Engineer: This site on the bacterial endoribonuclease YbeY mixes greasy side chains with many acidic ones, so a partner has to cover the first without stranding the second away from water.

The target is: MNENSNLSIAPSDDHEIDVAVQEPDWHASHLDLEDVARTAILQALRMAPLPEEIEGRSIEVSVVLANDDLLQVLNREYRGKDKPTNVLSFAQLDADSPVPEDGPYPVGDIILSYQTIDREAKEQDKFFKDHYTHMLVHGLLHLLGFDHVEEDEANVMESLEIRILENLNIQNPYMENFSMA

The starting minibinder is: MARRRSWRGLSREERRRIFRERRHRAARIILRYVRERGGLSPEEQLEEVFKYLPGIEKFEEDREFIEEEIKKGAQ

Modelled complex:
């Protein structure tokens, strides 16, 4: 009894989630990396307030599964920290962007490091799949224009992440910050 | 339900410029990273940049930026 039972899901299927594995170590996760990424990103798109530019449109997101070497270079040049980081996002969402009128709207790129994400999952006692999913949701919200520099922005973004992850059966990733009394 | 907030009083044009500068800076960094492997033609360098930052290929102004950067580095 498998079937597409809901035509309202078709707009979600019109979104293009392109996953490029540029670091072979990602295969050590033994996950269907593309399926996990599609699931995470589609759930976030269903629940996030969308910018006016893309309401009612199909969108395209590129996910680049990379490594510490690339993210260290980007993080050093970008944030002045000569160390890897887990995820960086490069948004293209702009009301004045000259995109083709038909076809999906390119929203941007999410670049992830296997080694950092794997290490963080182990250090934080999380399943790799759950941490990878969280980083995808986090990266997508940045592409949509969410930020956490100011406290009120952080509360909005974190609350949305928690709700999205809950719908994916992933525990609130921010709870452990307060458990070390 | 919260809407996405504007970036602390920045105009749309200022926000677009910041996003474009972020993408273009990343593209330049990736180009340098790609070049460290050596042996790539300008066309191959462009293709490698697209692998790591596929969005650059989608917008003509971003694509033109990286094509020009590649020409500047060709000696």

Analyst: The structures and effects on binding are a model's reasonable guesses, not measurements.

Engineer: With the binder's isoleucine 30 to tryptophan, is binding tightened or loosened?

Analyst: Greatly loosened, by the prediction. Ile30, in the first helix, rests against target Leu74, whereas the mutant cannot be placed reliably. The indole is probably too bulky.

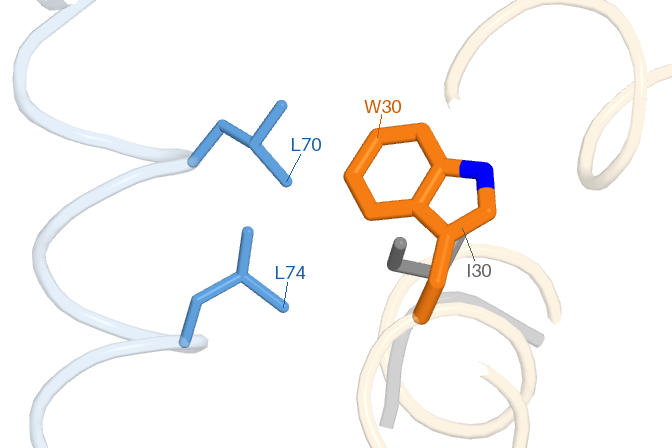
Isoleucine 30 to tryptophan near Leu70 and Leu74, with the old side chain gray, the new orange and target residues blue. The close-ups each come from a single predicted structure, whose polar contacts are dashed; the text counts only contacts that most of the models share.

Engineer: Does phenylalanine 19 to glutamine, with lysine 51 to alanine, hold on more tightly?

Analyst: Yes, predicted to be far tighter. Phe19 and Lys51 only graze the target, as does Gln19, but Ala51's backbone in the second helix hydrogen-bonds to target Gln22. The binder's Ser6, Trp7 and Arg8 also engage target Glu153, Asp147 and Asp152, respectively. Neither change can take sole credit, and both enter the best design so far.

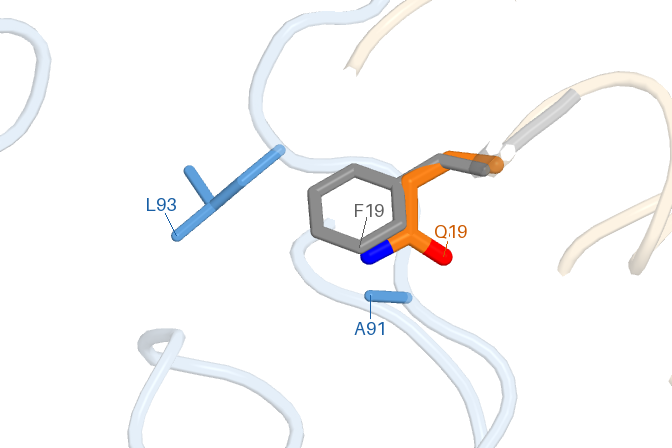
Phenylalanine 19 to glutamine near target Ala91 and Leu93.

Engineer: Would tyrosine 33 to valine cost it grip?

Analyst: Yes, its modelled grip loosens. Tyr33 lies against target Leu70 and Val73, while valine just brushes Val73, apparently too short to cover that greasy patch.

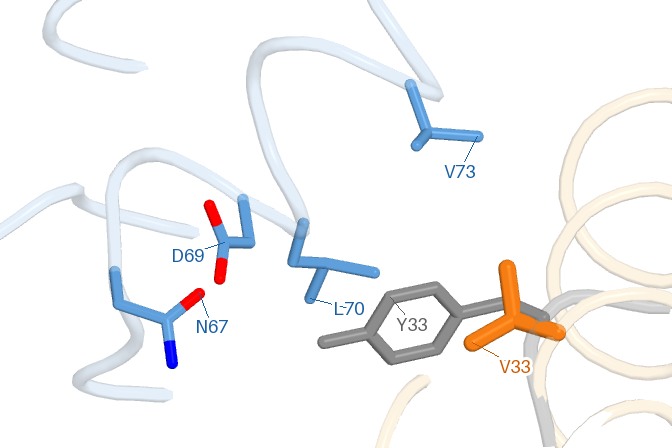
Tyrosine 33 to valine near target Leu70 and Val73.

Engineer: Does arginine 25 to methionine tighten or loosen binding?

Analyst: Neither, as computed. Arg25's hydrogen bond to the backbone of target Glu77 goes, and methionine skims target Tyr78. That bond seems dispensable, though Arg25 stays.

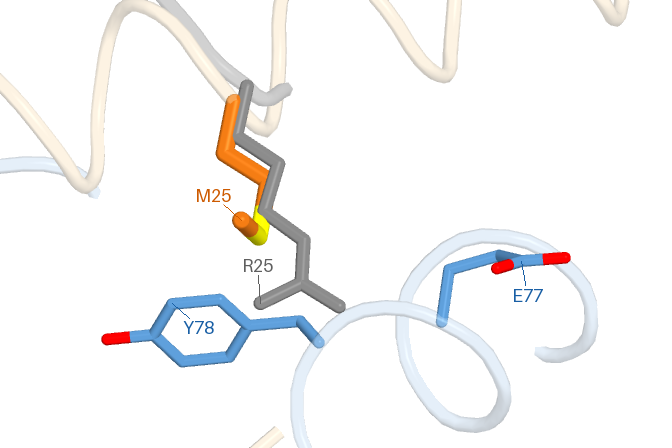
Arginine 25 to methionine near target Glu77 and Tyr78.

Engineer: Does the arginine 22 to aspartate mutant hold on more tightly?

Analyst: Yes, in the prediction. Both side chains lean on target Tyr78, but aspartate adds a hydrogen bond to it. Binder Gln19 also settles against target Ala91 and bonds to Leu93's backbone, though binder Lys58 loses packing against target Glu60. The shorter residue may seat the helix better. This becomes the best design so far.

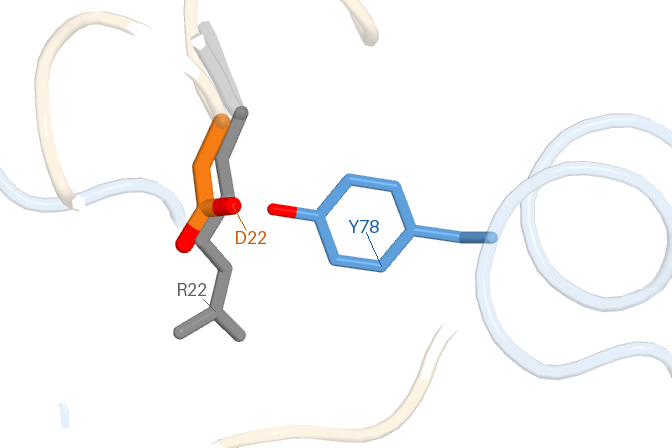
Arginine 22 to aspartate beside target Tyr78.

Engineer: Would it lose grip with glutamate 36 to alanine?

Analyst: Yes, a looser grip is expected. Neither residue keeps contact with the target. Elsewhere, binder Phe59 leaves target Val99 and binder Arg8 meets target Glu150, but the contacts offer no clear explanation.

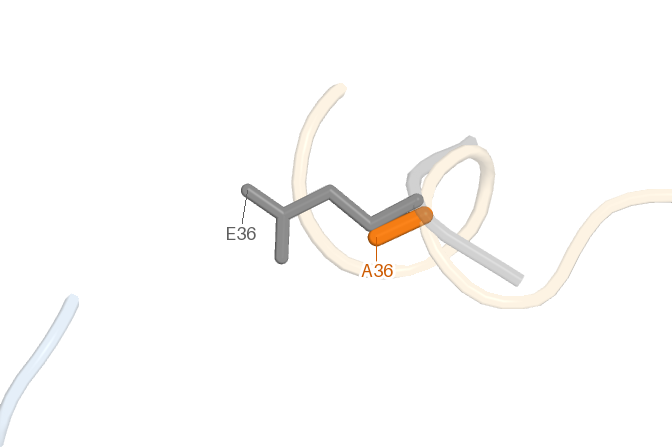
Glutamate 36 to alanine, with no target residue close enough to draw.

Engineer: With arginine 4 to aspartate, is binding tighter or looser?

Analyst: Neither, by the model. Arg4, in the opening loop, skims target His142, Asp147 and Val149, and aspartate only Val149. So marginal a position seems indifferent to charge. Arg4 stays.

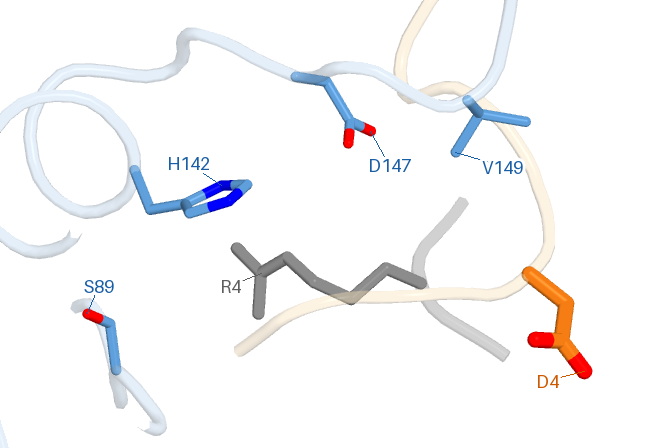
Arginine 4 to aspartate near target His142, Asp147 and Val149.

Engineer: Does serine 11 to threonine, with arginine 25 to methionine, hold more tightly?

Analyst: No, the predicted grip stays similar, and neither is kept. Position 11 has no lasting target contact either way. Met25 gives up the bond to target Glu77 but still lies against Tyr78, which may suffice.

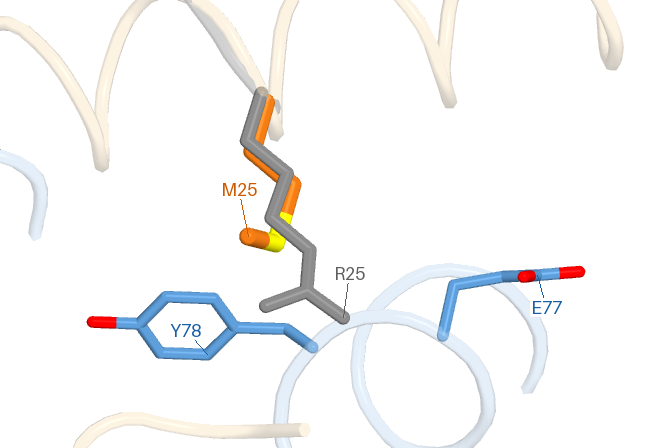
Arginine 25 to methionine near target Glu77 and Tyr78.

Engineer: Would the arginine 23 to serine mutant lose grip?

Analyst: Yes, a large loss is predicted. Arg23 reaches from the first helix to bond with target Ala91's backbone and lie against Gln92. Serine bonds to Gln92 instead, and binder Gly55 loses its own bond to that residue. Arginine's reach probably organizes this network, and new packing elsewhere does not compensate.

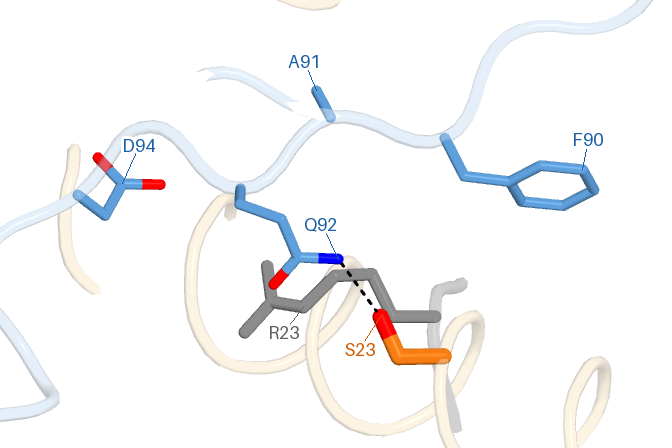
Arginine 23 to serine near target Ala91 and Gln92.

Engineer: Does leucine 53 to arginine tighten or loosen binding?

Analyst: It loosens sharply in the model. Leu53, in a loop, sits against target Phe90 and Asp109. Arginine keeps both contacts, adds Ile111 and forms a salt bridge with Asp109, while binder Gln19 loses its hold on target Ala91 and Leu93. Burying a charge among greasy residues may cost more than the bridge repays.

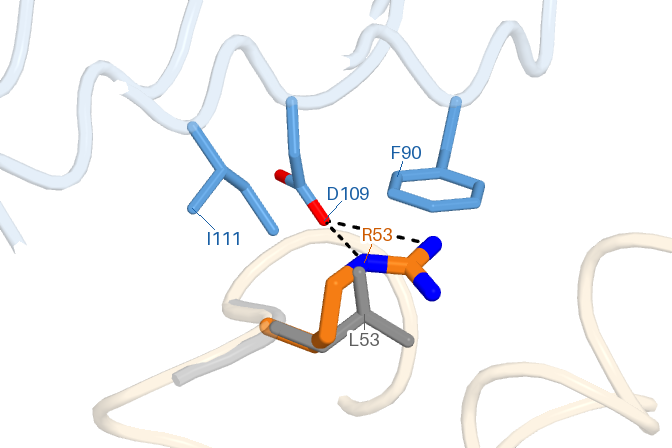
Leucine 53 to arginine near target Phe90, Asp109 and Ile111.

Engineer: Does alanine 2 to glycine, with proline 54 to tyrosine, hold more tightly?

Analyst: No, the predicted grip is far looser. Ala2 only grazes target Arg79, while Pro54, in the third helix, fits against target Ser62 and Val64. The mutant has no dependable binding position. Crowding by tyrosine is plausible, but the changes are not separated.

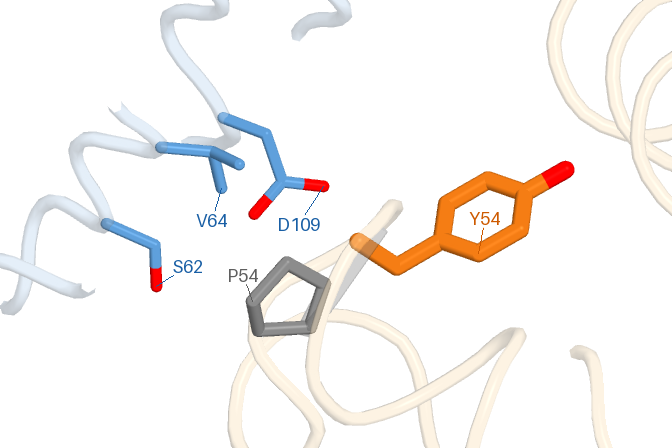
Proline 54 to tyrosine, laid onto the earlier pose, near target Ser62 and Val64.

Engineer: Would lysine 58 to arginine cost grip?

Analyst: No, the computed grip is about the same. Both form a salt bridge with target Glu60 and rest on Pro106, so either cation seems to serve, even though binder Glu61 now nears the like-charged target Asp96. Lys58 stays.

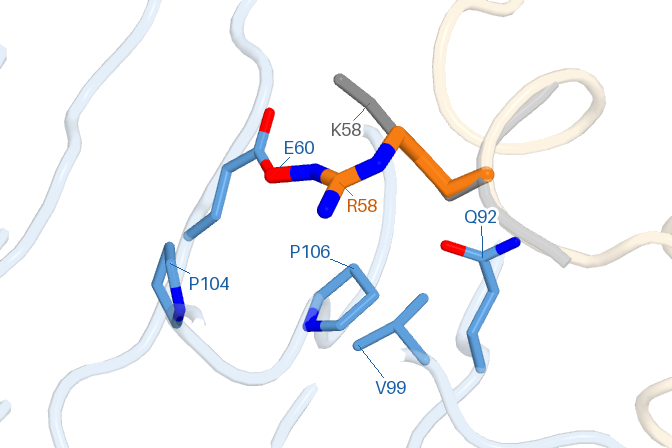
Lysine 58 to arginine near target Glu60 and Pro106.

Engineer: With arginine 16 to phenylalanine, is binding tightened or loosened?

Analyst: Neither, by the prediction. Arg16 touches target Asp94 and pairs with Asp96. Phenylalanine spreads over target Glu53, Leu93, Asp94 and Ala95, while binder Arg20 pairs with Asp94, perhaps offsetting the lost bridge. Arg16 stays.

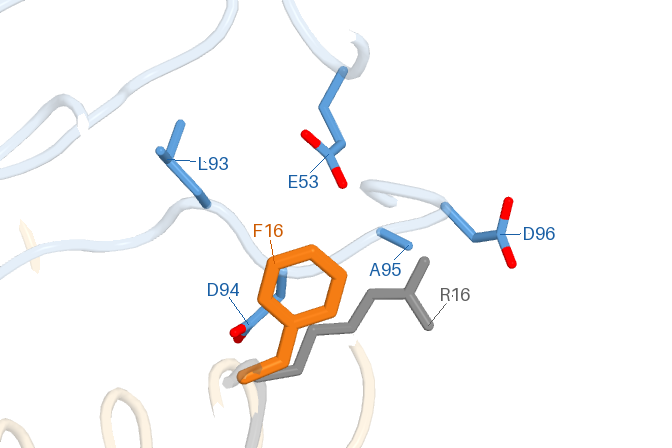
Arginine 16 to phenylalanine near target Glu53 and Leu93 through Asp96.

Engineer: Does methionine 1 to glutamine, with arginine 25 to valine, hold more tightly?

Analyst: No, its modelled grip loosens. Met1's faint contact with target Tyr78 and Arg79 disappears, Val25 reaches neither Glu77 nor Tyr78, and binder Tyr33 slips off target Val73. Since methionine is tolerated at 25, length may matter there, though either change could be responsible.

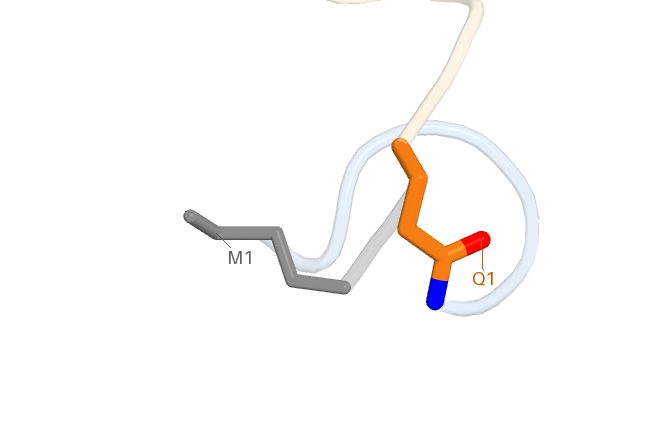
Methionine 1 to glutamine, with the old binder laid onto the new pose and no target residue close enough to draw.

Engineer: Would arginine 8 to glutamine, with glutamine 19 to threonine, lose grip?

Analyst: Yes, that is the prediction. Neutral Gln8 cannot keep arginine's salt bridges to target Asp152 and Glu153. The shorter Thr19 only brushes target Ala91 and loses the bond to Leu93's backbone. Either loss could matter.

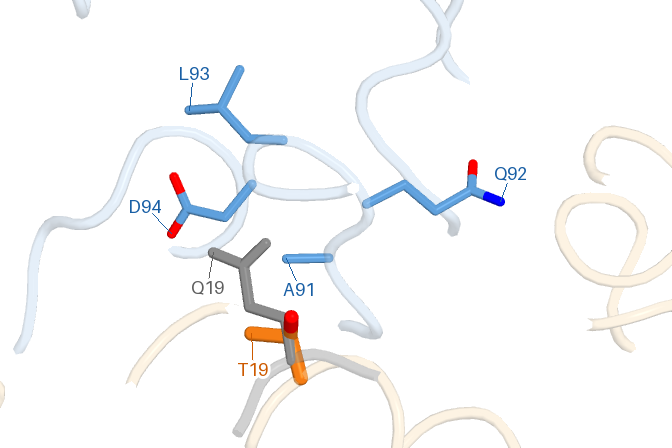
Glutamine 19 to threonine near target Ala91 and Leu93.

Engineer: Does aspartate 22 to arginine, with alanine 51 to isoleucine, tighten or loosen binding?

Analyst: It loosens, as computed. Arg22 still bonds to target Tyr78, but binder Gln19 loses its bond to target Leu93. Ile51 presses on target Gln22 without alanine's backbone bond. The result fits the earlier preference for Asp22, so isoleucine's share is unclear.

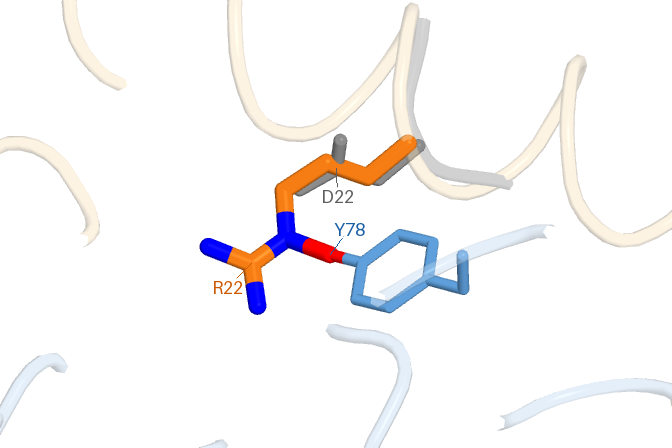
Aspartate 22 to arginine beside target Tyr78.

Engineer: Which design is best overall, and what does this target want?

Analyst: The one carrying Gln19, Asp22 and Ala51, with a confident model and predicted binding far stronger than at the start: MARRRSWRGLSREERRRIQREDRHRAARIILRYVRERGGLSPEEQLEEVFAYLPGIEKFEEDREFIEEEIKKGAQ

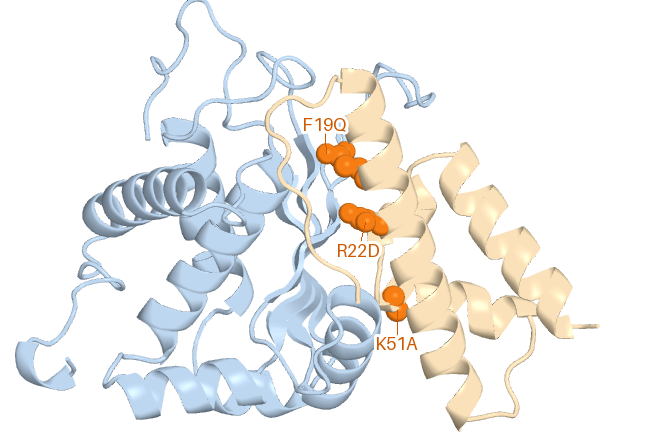
The final complex, with the target pale blue, the binder pale orange and the changed side chains as orange spheres.

Analyst: The predictions favor a fitted hydrophobic center: binder Ile30 on target Leu74, a large ring at 33 over Leu70 and Val73, and uncharged Leu53 on Phe90. Around it, they favor long, hydrogen-bonding Arg23 at target Ala91 and Gln92, and Asp22 at Tyr78.

Less certainly, because the evidence comes from paired changes, they favor compact Pro54 and Ala51, Gln19 reaching the target's backbone, a long side chain at 25, and Arg8 facing target Asp152 and Glu153. Positions 4, 11, 16 and 58 tolerate the substitutions tried, while Glu36 is worth keeping for unclear reasons. The predictions argue against extra bulk at 30, shortening 23 or 33, and putting a charge at 53, even one that makes a salt bridge.